Sequence edits in a minibinder against a gammaproteobacterial acyl carrier protein

The target is an acyl carrier protein from Gammaproteobacteria.

Target sequence: MNDTTIIEQPTIEEIQTETKKLLAKRLSITESEVDLNKTFTGYGLDSIDAITLIGDLEDQYDIELPSTLLWDFNNINEMAEYVANNFKDLTL

Starting binder sequence: PRVPVAILEETLRRVREAKIRARHVRAFRKRLRLIEEALEAIEQMIERILRNGDADNVSERELGLLIFMVDFDLKLPEAEERDRRAQ

Computed backbone of the complex, before any changes:
Amino acid sequence: MNDTTIIEQPTIEEIQTETKKLLAKRLSITESEVDLNKTFTGYGLDSIDAITLIGDLEDQYDIELPSTLLWDFNNINEMAEYVANNFKDLTL
Amino acid sequence: PRVPVAILEETLRRVREAKIRARHVRAFRKRLRLIEEALEAIEQMIERILRNGDADNVSERELGLLIFMVDFDLKLPEAEERDRRAQ
């Protein structure tokens, strides 16, 4: 049973998967088209997509993320590693 | 009274554009903390670049944030137009 209302420290893989889902939704592409190593700038996210993606991740995990997250980290892999490794420090 | 088709067509175009801008405003309002923090970071970044004379050597991160600001400003021009007309 997958209970998403219990927020424990997520794994890198869980964050990667959720981020792929959110990014695919913003770009109207399938999750399989999302490359974990492609730069965020390479997807051509506009300002709304960028802010919405960061905010949706904050909502998903009940954390506070840097507003410049997608520019501080090159790709989903590096961002997911940061969030997983610093999760307790990001918790509101 | 009669309304020329050309006026209806132009108004329809403006309605469609306004609907898009209204959705932009709603999206930004939902994320105000992130917006305010990003704008503050960008302001400080630009001031640092200008102070240090680094305009010829902007990093990829800095460029990305500048591009973000340009897109943000294009999506929220109504406030600037209103301020200009208030003179």

Every structure and binding outcome described here is a computational prediction, not a measurement.

Trial 1. The binder edits Leu65→Val and Phe72→Met make predicted binding much weaker than in the starting design, which remains the current lead. Leu65, in helix 3, rests against target Thr68 and Trp71, while Phe72 only grazes target Ser47. The variant cannot be placed reliably on the target. The shorter valine may fail to reach the tryptophan, although the two edits are not separated.

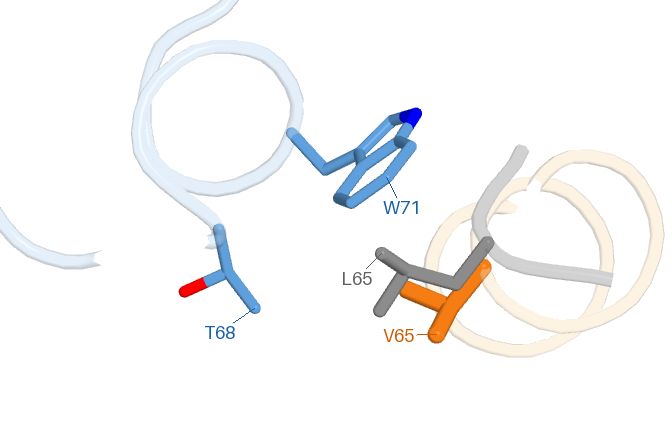
Leu65→Val beside target Thr68 and Trp71, with the old side chain in gray, the new one in orange and target residues in blue. Each close-up shows one of several predicted models, with close polar atoms joined by dashes; the text goes by what most predictions agree on, which may be fewer bonds.

Trial 2. With Phe68→Asn and Asp71→Gln in helix 3, predicted affinity is far lower. In the current lead, Phe68 lies against target Ser47, Ile51 and Trp71, and binder Asp71 hydrogen-bonds to the side chain and backbone of target Ser47. No dependable complex emerges. Glutamine removes a like charge near target Asp46, but losing the aromatic ring and altering the hydrogen bonds probably costs more.

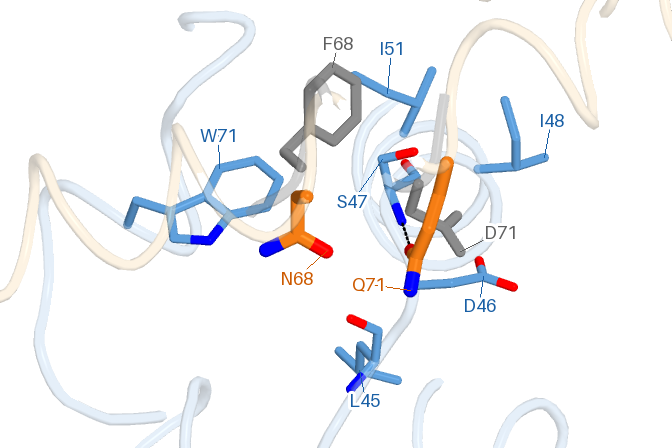
Phe68→Asn and Asp71→Gln with target Asp46, Ser47, Ile48, Ile51 and Trp71.

Trial 3. Phe28→Trp, Glu37→Gln and Phe72→Met give a poorer predicted binder. Phe28, in the loop after helix 1, touches target Ser47 and Ile48; tryptophan keeps only Ile48, perhaps because its larger ring fits less well. Positions 37 and 72 skim target Ser67 and Ser47, respectively, both before and after. Since this variant still docks with Met72, Val65 becomes the likelier difficulty in trial 1.

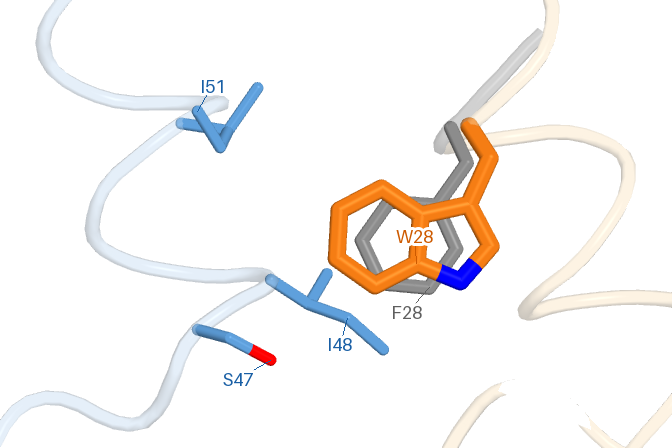
Phe28→Trp with target Ser47, Ile48 and Ile51.

Trial 4. Arg33→Ile, Glu37→Ile and Gly64→Ala are predicted to be very harmful together. Arg33, in helix 2, forms salt bridges with target Glu58 and Glu64, which isoleucine cannot do, whereas Glu37 is peripheral. The backbone of Gly64, in helix 3, hydrogen-bonds to target Trp71, so an added methyl group might crowd that approach. The variant's position on the target is uncertain.

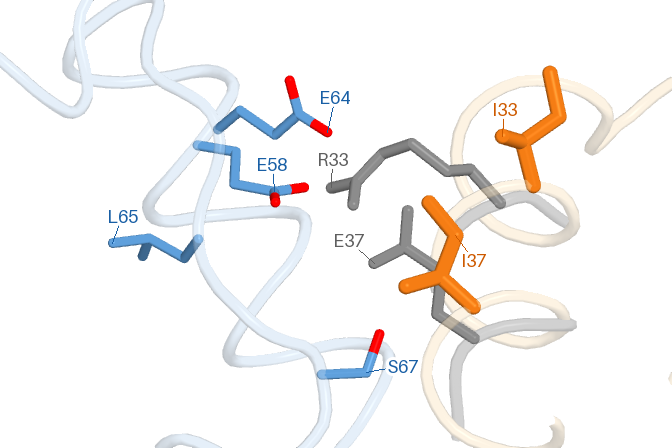
Arg33→Ile and Glu37→Ile with target Glu58, Glu64, Leu65 and Ser67.

Trial 5. After Ala27→Arg, Phe28→Val and Ala38→Asn, the modelled interaction gets much weaker. Loop residues Ala27 and Phe28 both cover target Ile48, and the backbone of Ala38, in helix 2, hydrogen-bonds to target Ser67. No convincing binding mode remains. A long charged side chain and a smaller hydrophobic one plausibly cover Ile48 poorly, though Asn38 may also contribute.

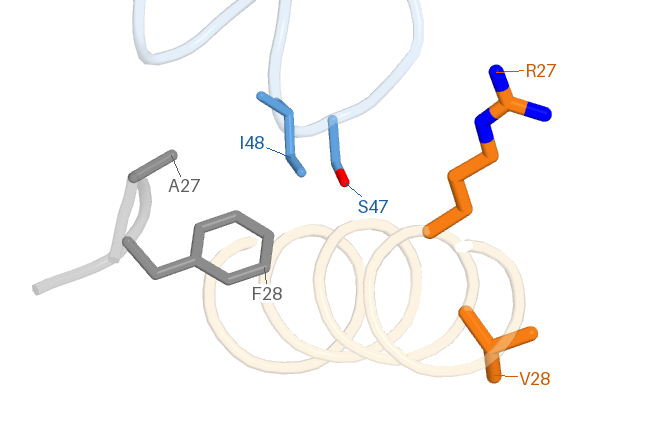
Ala27→Arg and Phe28→Val near target Ser47 and Ile48, with the variant superposed on the earlier design's pose.

Trial 6. Combining Arg31→Tyr, Leu34→Ala and Ile35→Val lowers predicted affinity sharply. Loop residue Arg31 lies across target Ile51 and Gly55, hydrogen-bonds to the Gly55 backbone and pairs with target Asp56 and Asp59. In helix 2, Leu34 meets target Ile51, Ile54, Glu58 and Ser67, and Ile35 also meets Ile51. The variant has no trustworthy pose, probably because it gives up both a positive charge and hydrophobic bulk.

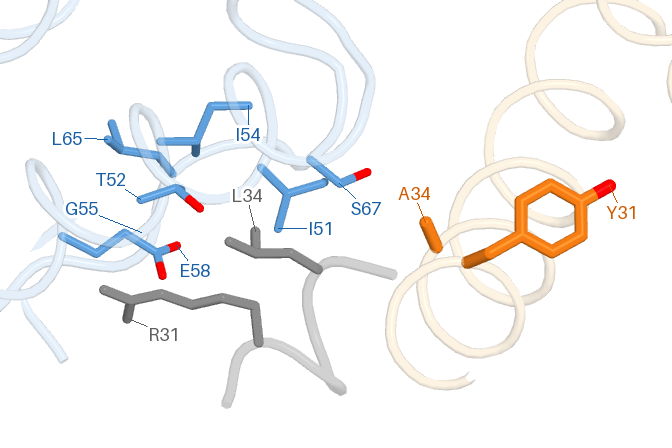
Arg31→Tyr and Leu34→Ala near target Ile51, Ile54, Gly55 and Glu58, with the variant overlaid on the earlier pose.

Trial 7. Ile7→Val and Ala38→Leu yield a better predicted binder, which becomes the current lead. Leu38 keeps the backbone hydrogen bond to target Ser67 and adds packing against target Ser67, Thr68 and Trp71. Binder Lys75 stops packing on target Asp46 but retains their salt bridge. Position 7, in helix 1, has no lasting target contact either way, so leucine filling space beside the tryptophan is the likelier source of the gain.

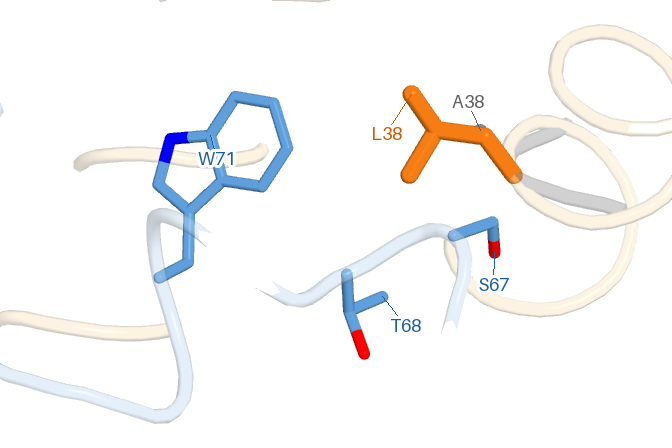
Ala38→Leu with target Ser67, Thr68 and Trp71.

Trial 8. Predicted binding is weaker with Arg31→Asn and Asp71→Thr. Asn31 still touches target Ile51 but loses the contacts with Gly55 and the salt bridges to Asp56 and Asp59. Thr71 merely brushes target Ser47, without the aspartate's hydrogen bonds. Binder Lys30 gains a salt bridge to target Asp56, and Phe72 a backbone hydrogen bond to target Ser47, but these apparently do not compensate.

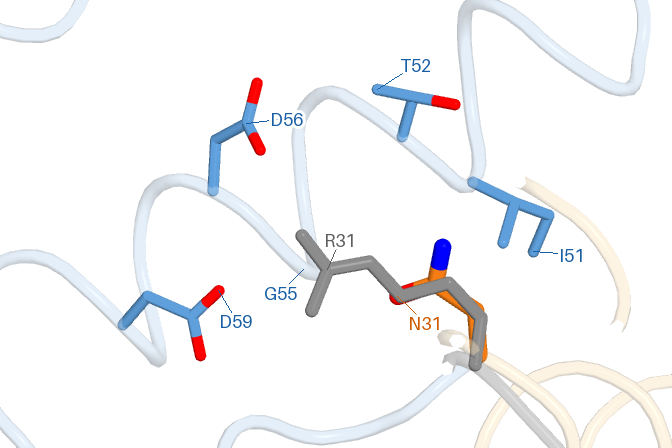
Arg31→Asn with target Ile51, Gly55, Asp56 and Asp59.

Trial 9. Arg2→Pro and Ala41→Ser are predicted to be harmless but bring no clear gain, so neither is kept. Position 2, in the N-terminal loop, makes no steady target contact as either residue. In helix 2, Ala41 grazes target Thr68, and serine grazes both Ser67 and Thr68. Such marginal contact seems to accommodate either small side chain.

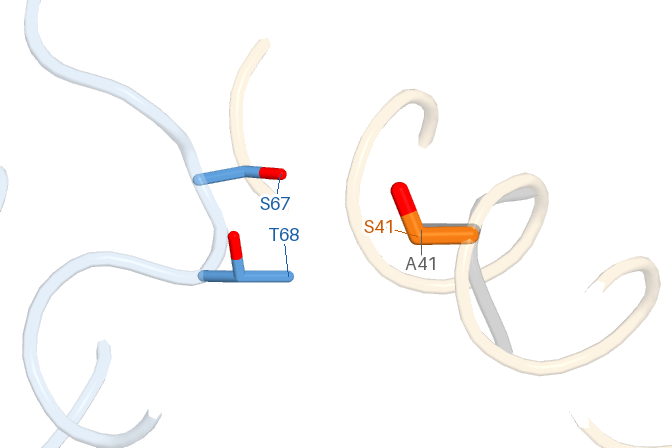
Ala41→Ser with target Ser67 and Thr68.

Trial 10. The pair Leu38→Arg and Phe68→Tyr produces a far poorer predicted binder. Both original side chains rest on target Trp71, with Phe68 also against target Ser47 and Ile51, and the variant finds no reliable placement. Burying a charge or a hydroxyl group in this largely nonpolar patch could be costly, and either edit may be responsible.

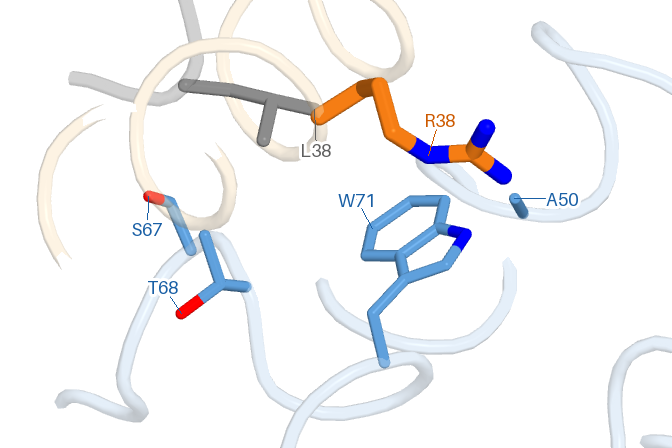
Leu38→Arg near target Ala50, Ser67, Thr68 and Trp71, with the variant superposed on the earlier pose.

Trial 11. With Arg31→Tyr and Asp71→Phe, predicted binding weakens greatly. Tyrosine cannot reproduce the salt bridges to target Asp56 and Asp59, and the phenylalanine side chain cannot hydrogen-bond to target Ser47. The complex is too uncertain to assign new contacts. As in trial 8, changing these two polar anchors together appears costly.

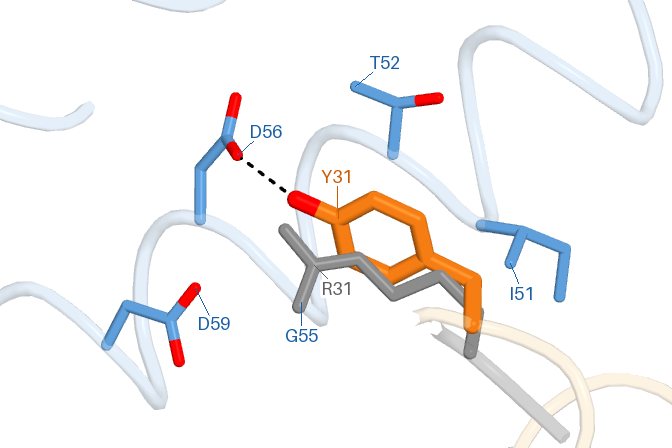
Arg31→Tyr with target Ile51, Gly55, Asp56 and Asp59.

Trial 12. Val7→Ile, Glu9→Arg and Pro77→Ala make predicted affinity much lower. Positions 7 and 9 in helix 1 and position 77 in helix 3 have no persistent target contact in the current lead, yet the variant no longer docks convincingly. The contacts do not explain this result. Ile7 simply restores the starting residue.

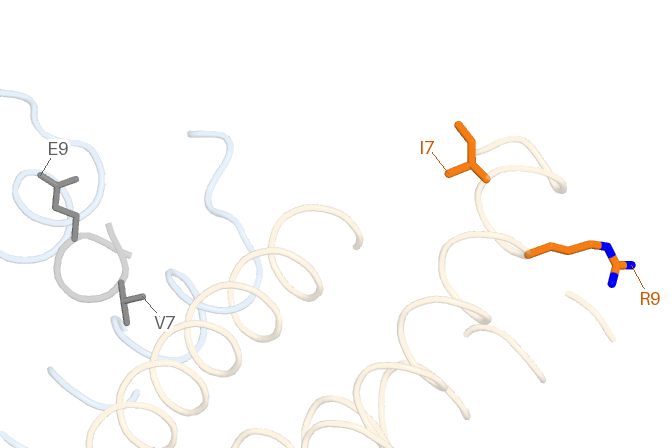
Val7→Ile and Glu9→Arg, with the variant overlaid on the earlier pose and no target residue near enough to draw.

Trial 13. The neighbouring edits Asp71→Ser and Phe72→Val weaken the modelled interaction severely. In the current lead, Asp71 hydrogen-bonds to target Ser47, and Phe72 now packs against target Ser47 and Ile51. No credible pose is found for the variant. Both replacements are shorter and may fall short of this surface.

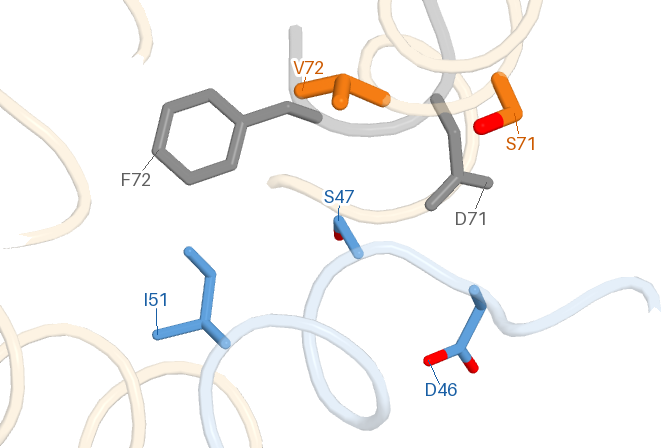
Asp71→Ser and Phe72→Val with target Asp46, Ser47 and Ile51.

Trial 14. Leu34→Arg with Lys75→Leu is predicted to be strongly harmful. Leu34 sits against target Ile54, Glu58 and Ser67, while Lys75, in helix 3, pairs with target Asp46 and leans on Ile48. The variant's binding mode is unresolved. Despite the nearby glutamate, position 34 may need compact hydrophobic packing, and leucine at 75 cannot form the salt bridge.

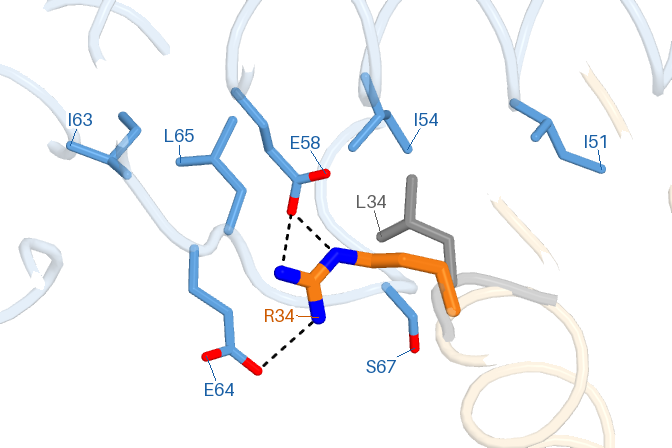
Leu34→Arg with target Ile51, Ile54, Glu58, Glu64 and Ser67.

Trial 15. Thr11→Ile, His24→Arg and Glu36→Gln make predicted binding much stronger, and the variant becomes the current lead. Positions 11 and 24 lie in helix 1 and position 36 in helix 2. None holds a steady target contact just before or after these edits, so direct contacts do not account for the gain. A steadier binder fold or a more positive charge facing an acidic target might contribute, but no single edit can be credited.

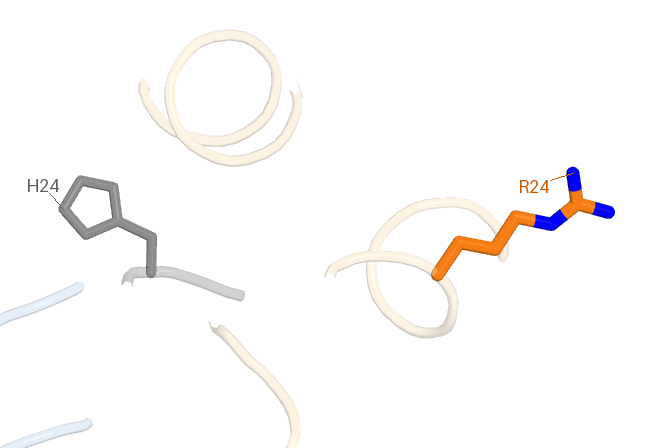
His24→Arg, with the old binder superposed on the new pose and no target residue near enough to draw.

Trial 16. Predicted affinity falls steeply with Leu38→Asn and Phe72→Leu. Asn38 keeps its packing and backbone hydrogen bond with target Ser67 but loses Thr68 and Trp71. Phe72 in the current lead touches target Ser47, Ile48 and Ile51 and makes a backbone hydrogen bond to Ser47; leucine retains only the Ser47 packing. Binder Leu34 gains contact with target Ile51, while binder Asp71 stops packing on target Asp46. Reduced hydrophobic coverage at both edited sites is the probable cause.

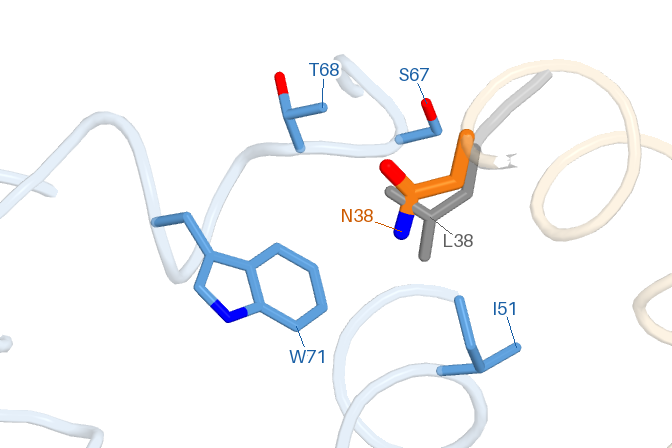
Leu38→Asn with target Ile51, Ser67, Thr68 and Trp71.

Trial 17. Arg33→Lys and Leu38→His result in a much poorer predicted binder. Arg33 pairs with target Glu58 and lies against Glu64, and Leu38 covers target Ser67, Thr68 and Trp71. The variant cannot be positioned with confidence. Lysine preserves the charge, so the polar histidine ring is the more suspect change, although neither is tested alone.

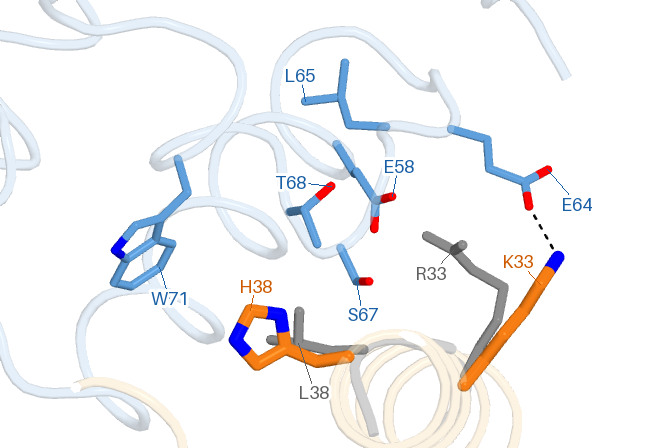
Leu38→His and Arg33→Lys with target Glu58, Glu64, Ser67, Thr68 and Trp71.

The best design overall is that of trial 15, which carries Ile7→Val and Ala38→Leu from trial 7 together with Thr11→Ile, His24→Arg and Glu36→Gln. Its predicted binding is much stronger than that of the starting design, and its interface is modelled with confidence.

Final binder sequence: PRVPVAVLEEILRRVREAKIRARRVRAFRKRLRLIQELLEAIEQMIERILRNGDADNVSERELGLLIFMVDFDLKLPEAEERDRRAQ

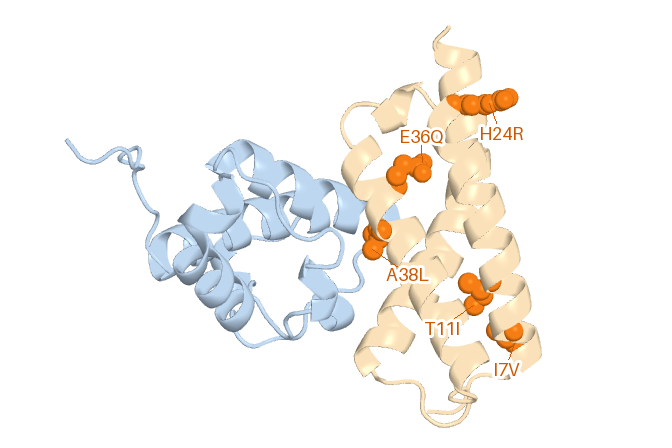
The final complex, with the target in pale blue, the binder in pale orange and side chains that differ from the start as orange spheres.

The predictions favor a binder that covers the target's nonpolar surface with substantial hydrophobic side chains. Binder Leu38, Leu65 and Phe68 gather around target Trp71, which also hydrogen-bonds to the backbone of binder Gly64. Binder Phe28, Leu34, Ile35, Phe68 and Phe72 together cover target Ile48, Ile51 and Ile54. At position 38, leucine is the best-supported residue tried.

Around this core, the models favor positive side chains facing the target's acids: binder Lys30 with Asp59, Arg31 with Asp56 and Asp59, Arg33 with Glu58, Arg61 with Asp72, and Lys75 with Asp46. Binder Asp71 is the exception, apparently because its hydrogen bonds to target Ser47 outweigh its closeness to target Asp46.

The predictions disfavor shrinking the core side chains, making them polar or charged, and replacing Arg31 or Asp71, though all such edits were made in combination with others. Positions outside the interface also deserve attention, since edits there accompany both a large gain and a large loss in predicted affinity.